Engineer: The target is a cadherin-like domain-containing protein from Gammaproteobacteria, possibly just one domain of it, and the binder is an antibody Fv.

Target sequence: KDDSFTDGSETETVDEDGSLTDNVLTGTSSVDGPVTVKGFSVDINGDGTAESFTPGQTATIQGVGTLSIASNGDYTFTPVADYNGDVPVVSYTVTDGDTDVDSTLTIDINA

Starting design: VH: EVQLQQSGAELVKPGASVKLSCTASGFTLTNNYMHWVKQRPEQGLEWIGRIMQENGYTKYDPKFQGKATITADTSSNTAYLQLSSLTSEDTAVYYCAREDGWEYWGQGTTLTVSS VL: DIVLTQSQKFMSTSVGDRVSVTCKASQNVKDFFAWYQQKPGQSPKALIYSASRRASGVPDRFTGSGSGTDFTLTISNVQSEDLAEYFCQQADSSPITFGGGTKLEIK

The two are predicted to dock like this:
């Protein structure tokens, strides 16, 4: 009756002056119902502590770029101009209405 | 500017049905949930349910199963709340709210059910 | 259903004071928790989401704290425009539920 599910962590690449639009729920499903993103978190000021966001909100990652993850898993990341360093790892929570699963999104910027 | 505009006040008789609307401007409804909330002075805020238009999926508070039907229309950026078999208990203000920190709420629609 | 209890329905304060509105959840809601302000004749306005993150345009005098089951909205240096009703909300589990509200008045 109470089934668990898994979501794969993801790694994606964006050019330094581009914008990345993709979906963190690609290939994820559950027998208990449709899967959606419940929230996401990322270190926005470089202090080692992640800030939490609700789906659809924009995280402004200081000196790095902006990130938004919607309830359907769509996300957009836009690096600041000419940035080619590291992007902090993004954590997000996926739910099927019964069970929550935490996953990560890693974004690499091409120089 | 991001806005949610709701339909106007309704005065209806018991037993009827009504369909309330919530039109978004400045963003789309498709990839985030739109929520409907009922407010009565003595009962406070009650979540009715939500819809994600992209896939048509809804979820309702069990108290509103059979009473409420939530739908959406992508082409008009509009979400709808239909209430059936109306009684005096349905007299309330109804709000739509977008799941984006819940920072965007419609202005509310007053529904009065009166014989 | 997760019940959110705001034990004080009414609170009185004065301009310049510090006031705390509390909300207790019947089960752990992690940080899927928010606070709203509602003035007469208006829609609810988000103040705090994710337990402690201020919504856009909300003054620094509004602070959210707590996690799990016990949450507090603190308003420091209360201003006359803070006269409103304050509601807590959990969005950890369906159905989403709200507290009964706390009305803040100035003496």
């Amino acid at each position: 009756k109470d089934d668990s599910f898994t979501d794969g962590s993801e790694t994606e690449t964006v050019d330094e002056d581009g914008s990345l639009t993709d979906n963190v729920l690609t290939g994820t499903s559950s027998v208990d119902g449709p899967v959606t993103v419940k929230g996401f978190s990322v270190d926005i000021n470089g202090d080692g502590t992640a800030e939490s966001f609700t789906p659809g909100q924009t995280a402004t990652i200081q000196g790095v770029g902006t990130l938004s993850i919607a309830s359907n898993g769509d996300y957009t990341f836009t690096p600041v101009a000419d940035y080619n360093g590291d992007v902090p790892v993004v954590s997000y929570t996926v739910t099927d209405g019964d069970t929550d699963v935490d996953s990560t999104l890693t974004i690499d910027i091409n120089a | 500017e991001v806005q949610l505009q709701q339909s106007g006040a309704e005065l209806v008789k018991p037993g009827a049905s009504v369909k309330l609307s919530c039109t978004a401007s400045g963003f789309t409804l498709t990839n985030n949930y739109m929520h409907w909330v009922k407010q009565r002075p003595e009962q406070g805020l009650e979540w009715i349910g939500r819809i994600m238009q992209e896939n048509g999926y809804t979820k309702y508070d069990p108290k509103f199963q059979g009473k409420a039907t939530i739908t959406a229309d992508t082409s008009s950026n509009t979400a709808y709340l239909q209430l059936s078999s109306l009684t005096s208990e349905d007299t309330a203000v109804y709000y739509c709210a977008r799941e984006d920190g819940w920072e965007y709420w419609g202005q509310g629609t007053t529904l009065t059910v009166s014989s | 259903d997760i019940v959110l209890t705001q034990s004080q329905k009414f609170m009185s304060t004065s301009v310049g004071d510090r006031v705390s509105v509390t909300c207790k959840a019947s089960q752990n809601v992690k940080d899927f928790f928010a606070w709203y302000q509602q003035k007469p004749g208006q829609s609810p306005k988000a103040l705090i989401y994710s337990a402690s993150r201020r919504a856009s345009g909300v003054p620094d005098r509004f602070t959210g704290s707590g996690s799990g089951t016990d949450f507090t909205l603190t308003i420091s240096n209360v201003q006359s425009e803070d006269l409103a009703e304050y509601f807590c909300q959990q969005a950890d589990s369906s159905p989403i539920t709200f507290g009964g509200g706390t009305k803040l008045e100035i003496k």

How does the antibody sit?

Analyst: Heavy CDR-H1 and CDR-H2 gather around target Ala70, Ser71 and Asn72, while CDR-H3 meets the target loop from Thr54 to Gln57. The light chain covers the strands bearing target Lys38 and Glu51 to Phe53. Numbering runs sequentially along each chain, not by an antibody scheme. All structures and binding changes here are computed, and none is confirmed by measurement.

Engineer: What about heavy tyrosine 33 to leucine, methionine 52 to leucine and tyrosine 57 to aspartate?

Analyst: Tyr33 rests against target Thr36 and Ser71, Met52 against Ser71 and Asn72, and Tyr57 against Pro34. The design ranks higher and becomes the reference. Leu33 touches Ser71 and adds a backbone hydrogen bond to it, Leu52 keeps Asn72, and Asp57 keeps Pro34. Heavy Glu99 also gains contact with target Pro55. Smaller side chains may let the loops settle closer, though no mutation can be credited alone.

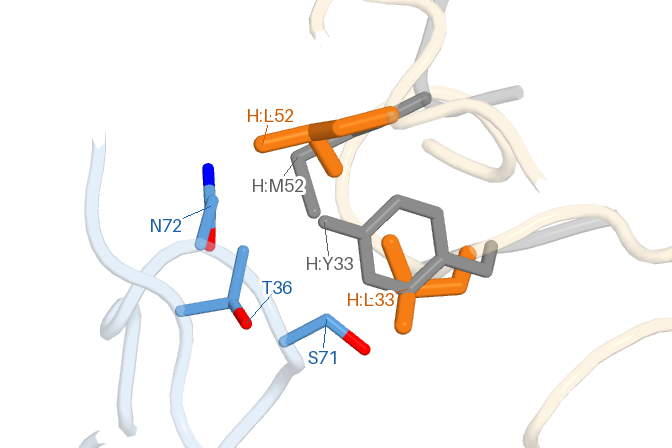
Heavy methionine 52 and tyrosine 33 to leucine near target Thr36, Ser71 and Asn72, with old side chains gray, new ones orange and target residues blue. Each close-up shows one of several predicted models, with close polar atoms joined by dashes; a bond that most other predictions lack is treated as absent in the text.

Engineer: And heavy asparagine 31 to valine, glutamate 54 to aspartate and glutamate 99 to asparagine?

Analyst: Asn31 lies on target Ala70 and Asn72 and pairs backbones with Ser71 and Asn72. Glu54 hydrogen-bonds to Asn72, and Glu99 touches Pro55. Together the mutations are predicted to diminish binding sharply. No reliable pose emerges, so contacts cannot identify the cause.

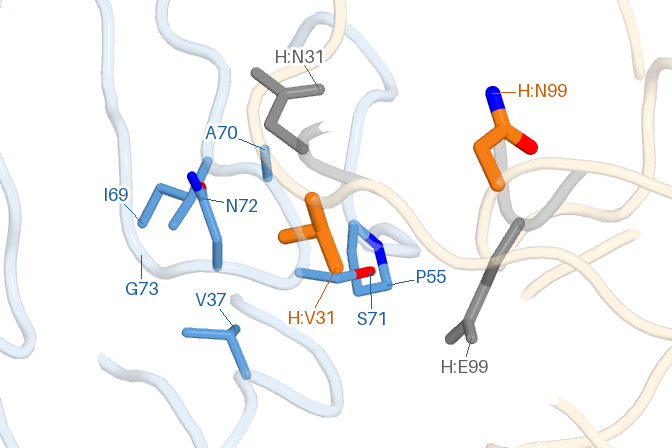
Heavy asparagine 31 to valine and glutamate 99 to asparagine, overlaid on the reference pose near target Pro55 and Ala70 to Asn72.

Engineer: What does heavy aspartate 100 to leucine do?

Analyst: In the reference, this CDR-H3 residue only grazes target Thr54 to Gln57. The design ranks far lower and has no dependable placement. The aspartate may help shape its loop or suit polar surroundings in a way that leucine cannot.

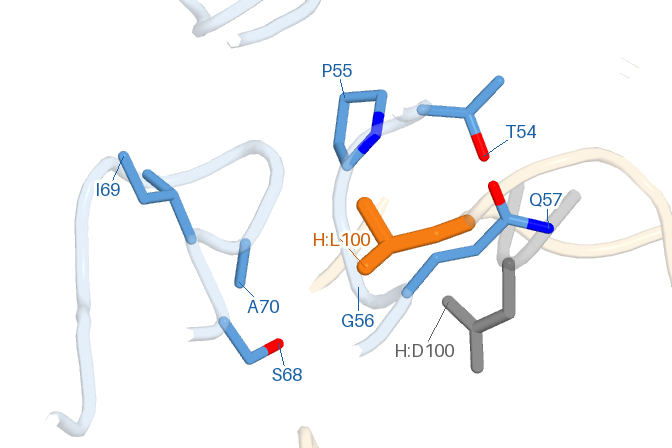
Heavy aspartate 100 to leucine, overlaid on the reference pose near target Thr54 to Gln57.

Engineer: How about heavy aspartate 57 to proline?

Analyst: Asp57, in CDR-H2, leans on target Pro34. Proline is predicted to diminish binding greatly. That contact survives, but hydrogen bonds vanish from heavy Asn32 and Leu33 to target Ser71, and from heavy Glu54 to Asn72. Proline restricts the backbone, and the distortion plausibly spreads to nearby residues.

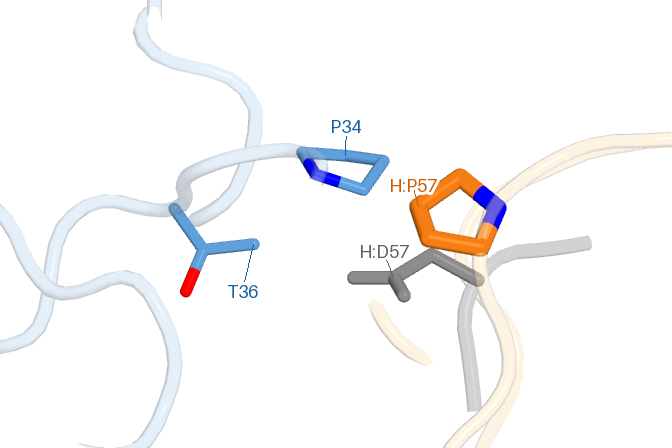
Heavy aspartate 57 to proline beside target Pro34 and Thr36.

Engineer: And heavy asparagine 32 to lysine?

Analyst: Asn32 sits against target Ala70 and hydrogen-bonds to both the backbone and side chain of Ser71. With lysine the design ranks far lower, and its pose is uncertain. A long, charged side chain probably cannot reproduce the close bonding of a compact amide.

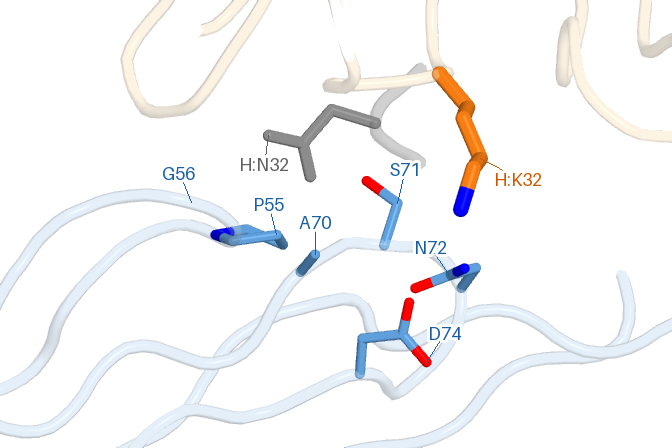
Heavy asparagine 32 to lysine, overlaid on the reference pose near target Ala70, Ser71 and Asn72.

Engineer: What happens with heavy leucine 33 to threonine?

Analyst: Leu33 presses on target Ser71 and bonds to it through the backbone. The mutation is predicted to diminish binding severely. Thr33 hardly reaches Ser71, and heavy Asn31 loses its Ala70 contact and backbone pairing, although heavy Glu99 gains a hydrogen bond to Ser71. A short side chain branching near the backbone may seat CDR-H1 poorly.

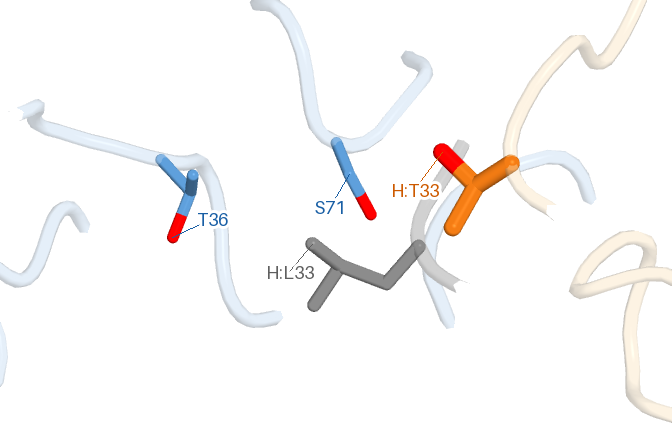
Heavy leucine 33 to threonine near target Thr36 and Ser71.

Engineer: What about heavy asparagine 31 to valine, with light tyrosine 49 to serine and light arginine 53 to glutamine?

Analyst: Asn31 holds target Ala70 to Asn72. Framework Tyr49 lies against target Thr54 and Gln57, while Arg53 forms a salt bridge with Glu51 and touches Phe53. This combination is predicted to boost binding and becomes the reference. Val31 preserves the packing and backbone pairing, which needs no side-chain amide. Ser49 hydrogen-bonds to Gln57, and Gln53 only brushes Glu51 to Phe53. The salt bridge thus seems dispensable here, but the source of the gain is unresolved.

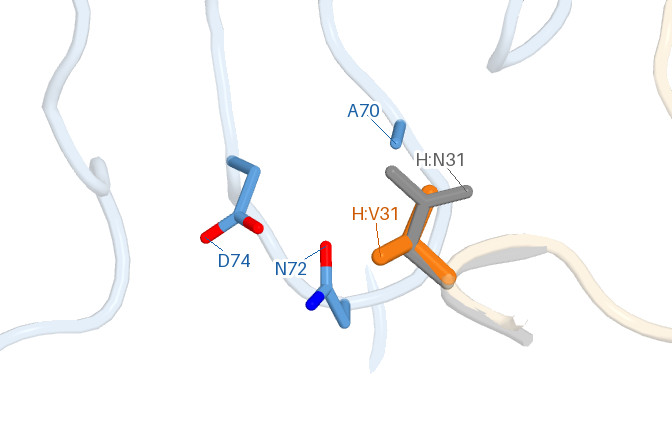
Heavy asparagine 31 to valine near target Ala70, Asn72 and Asp74.

Engineer: And light alanine 91 to leucine?

Analyst: Ala91, in CDR-L3, scarcely touches target Lys38. The design ranks about the same, so the reference stays. Leucine is just as marginal a contact, suggesting that its extra bulk finds nothing useful to cover.

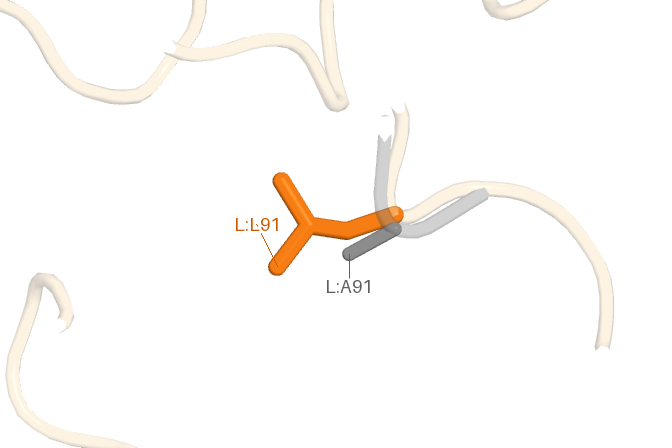
Light alanine 91 to leucine, with no target residue close enough to draw.

Engineer: Suppose light alanine 91 to leucine comes with heavy glutamate 54 to aspartate and heavy glutamate 99 to asparagine?

Analyst: Ala91 grazes target Lys38, Glu54 bonds to and rests on Asn72 near the like-charged Asp74, and Glu99 touches Pro55. The design ranks lower. Asp54 keeps its hydrogen bond, Asn99 bonds to target Thr54 and Ser71, and Leu91 stays peripheral. Heavy Leu29 gains target Ser68 and Ala70, but heavy Val31 and Asn32 lose Ala70, and Val31 loses its backbone bond to Asn72. Since Leu91 alone is neutral, the shortened heavy pair, shared with an earlier setback, probably unsettles CDR-H1.

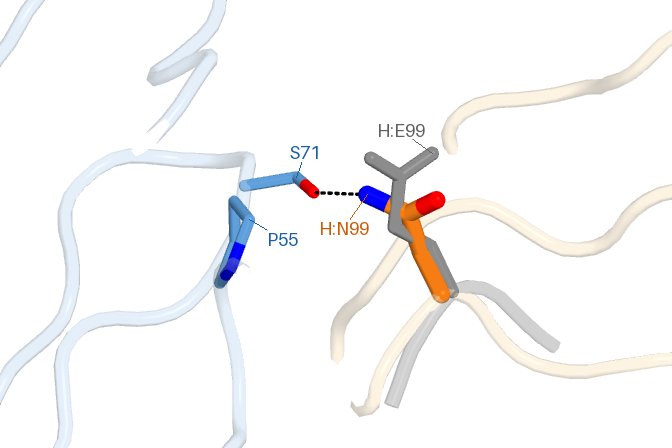
Heavy glutamate 99 to asparagine near target Pro55 and Ser71.

Engineer: How does light isoleucine 96 to leucine fare?

Analyst: Ile96 has no consistent contact with the target. Predicted binding is essentially unchanged, and the mutation is not kept. Leucine makes no lasting contact either, as fits a conservative swap away from the interface.

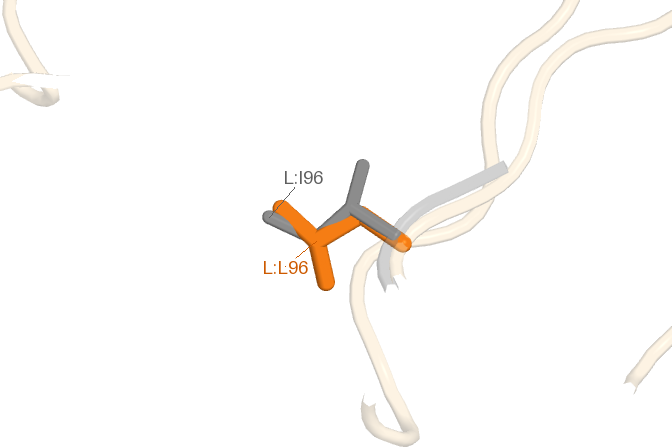
Light isoleucine 96 to leucine, with no target residue near enough to show.

Engineer: And heavy leucine 52 to phenylalanine, with light phenylalanine 32 to leucine and light serine 50 to arginine?

Analyst: Leu52 touches target Asn72, Phe32 lies against Lys38, and Ser50 rests on Ser52 and bonds to its backbone. The design ranks far lower, with no trustworthy pose. The larger residues may crowd the interface, or lysine's long side chain may miss its aromatic support. These effects cannot be separated.

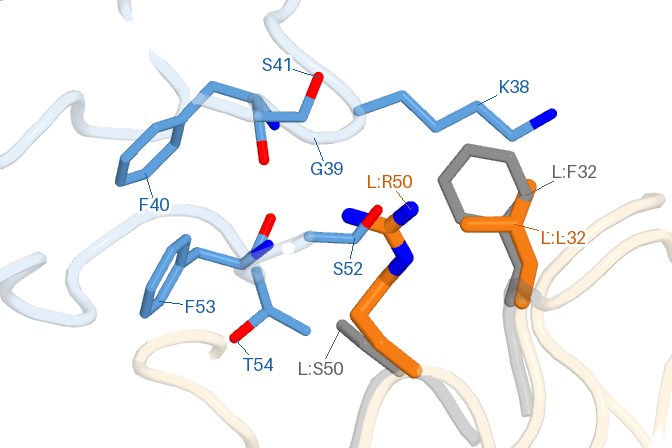
Light serine 50 to arginine and phenylalanine 32 to leucine, overlaid on the reference pose near target Lys38 and Ser52 to Thr54.

Engineer: What about heavy arginine 50 to methionine, glutamate 54 to leucine and lysine 59 to asparagine?

Analyst: Arg50 skims target Thr36, Lys59 skims Asp96 and Gly97, and Glu54 hydrogen-bonds to Asn72. The set is predicted to diminish binding heavily. None of the replacements holds a stable contact. Leucine cannot supply that hydrogen bond, and removing two positive charges may also hurt against this acidic target.

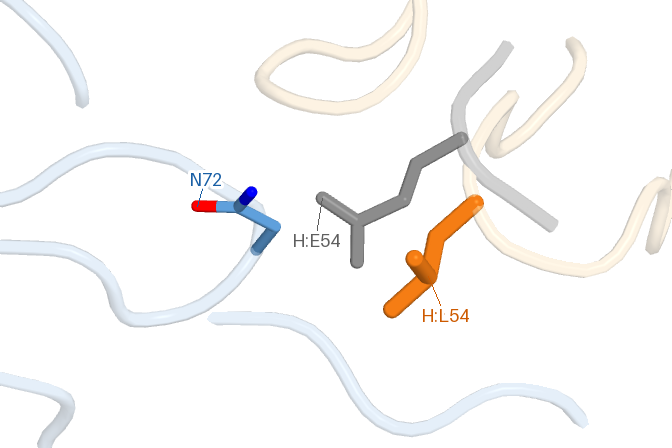
Heavy glutamate 54 to leucine near target Asn72.

Engineer: And heavy glutamine 53 to proline?

Analyst: Gln53, in CDR-H2, makes no sustained target contact. The design ranks higher and becomes the reference. Proline makes none either, so contacts do not explain the gain. It may stiffen the loop in a shape that presents neighboring Leu52 and Glu54 to target Asn72.

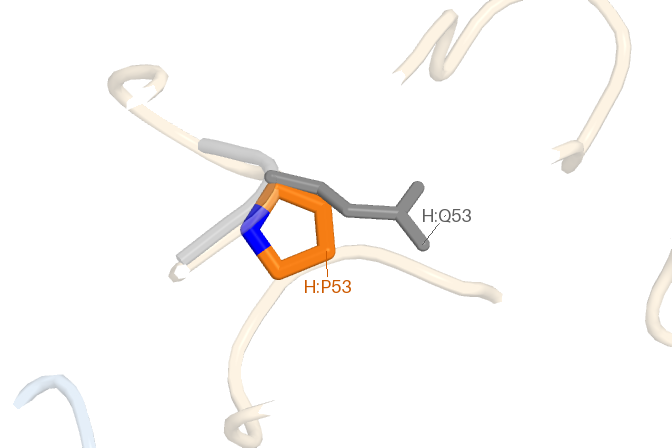
Heavy glutamine 53 to proline, with no target residue within drawing range.

Engineer: What comes of heavy leucine 33 to methionine, heavy glutamate 99 to leucine and light aspartate 92 to asparagine?

Analyst: Leu33 holds target Ser71, Glu99 touches Pro55, and Asp92 forms a salt bridge and backbone hydrogen bond with Lys38. The design ranks far lower, and the pose moves. Met33 touches Thr36 and Ser71 without the backbone bond, Leu99 loses steady contact, and Asn92 retains hydrogen bonds but no salt bridge. Heavy Asp100 loses target Gly56, and heavy Gly101 its bond to Thr54. Weakening several anchors together likely explains the drop.

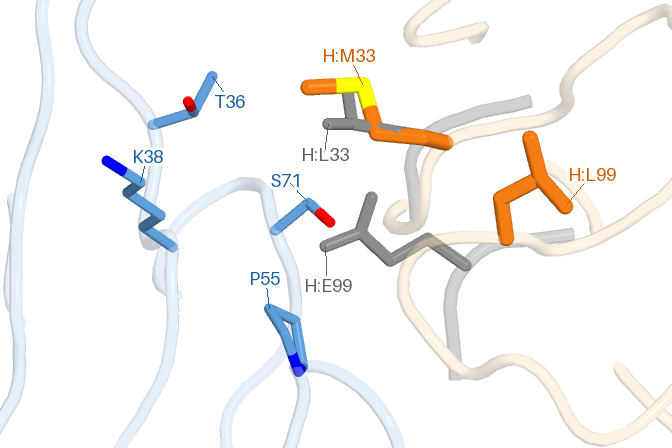
Heavy leucine 33 to methionine and glutamate 99 to leucine near target Thr36, Lys38, Pro55 and Ser71.

Engineer: And heavy asparagine 32 to threonine, heavy leucine 33 to phenylalanine and light phenylalanine 32 to valine?

Analyst: Asn32 and Leu33 grip target Ala70 and Ser71, while light Phe32 supports Lys38. These mutations are predicted to diminish binding drastically, and no convincing pose forms. Altered fit at both patches could be responsible, though no single mutation can be blamed.

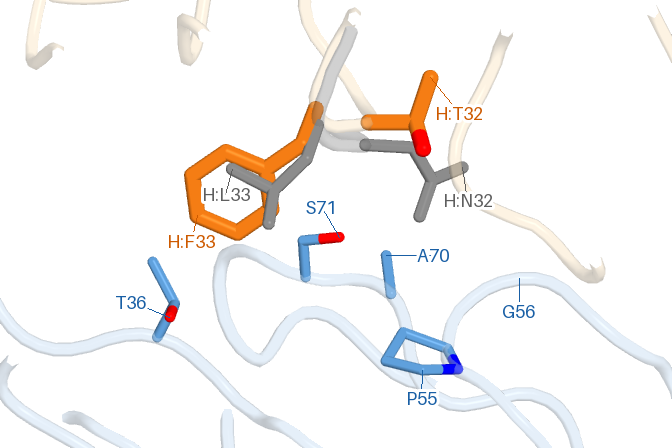
Heavy leucine 33 to phenylalanine and asparagine 32 to threonine, overlaid on the reference pose near target Thr36, Ala70 and Ser71.

Engineer: Which design is best overall?

Analyst: The one carrying heavy Val31, Leu33, Leu52, Pro53 and Asp57 with light Ser49 and Gln53. It ranks far higher than the start, and its interface is confidently modelled.

Final design: VH: EVQLQQSGAELVKPGASVKLSCTASGFTLTVNLMHWVKQRPEQGLEWIGRILPENGDTKYDPKFQGKATITADTSSNTAYLQLSSLTSEDTAVYYCAREDGWEYWGQGTTLTVSS VL: DIVLTQSQKFMSTSVGDRVSVTCKASQNVKDFFAWYQQKPGQSPKALISSASQRASGVPDRFTGSGSGTDFTLTISNVQSEDLAEYFCQQADSSPITFGGGTKLEIK

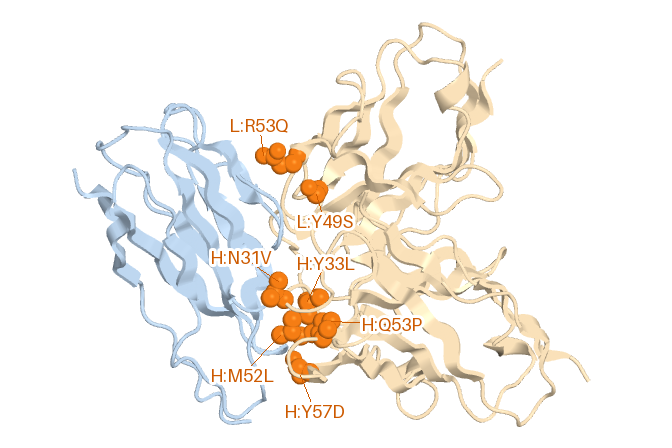
The whole final complex, with the target pale blue, the binder pale orange and side chains that differ from the start as orange spheres.

Engineer: So what does this target want from a binder?

Analyst: The predictions favor a close fit around target Ala70 to Asn72: backbone pairing from heavy 31, a compact amide at heavy 32, leucine at heavy 33 and 52, and glutamate at heavy 54. Proline at heavy 53 helps, apparently indirectly.

Along target Thr54 to Gln57, they favor keeping heavy Glu99, Asp100 and Gly101, with a small hydrogen-bonding residue at light 49. Target Lys38 is met by aromatic light Phe32 and acidic light Asp92, and target Ser52 by polar light Asp31 and Ser50. Support for most of these comes from contacts or grouped mutations.

The clearest things to avoid are lysine at heavy 32, threonine at heavy 33, proline at heavy 57 and leucine at heavy 100. New side-chain bonds do not appear worth having if they loosen CDR-H1's backbone pairing with the target.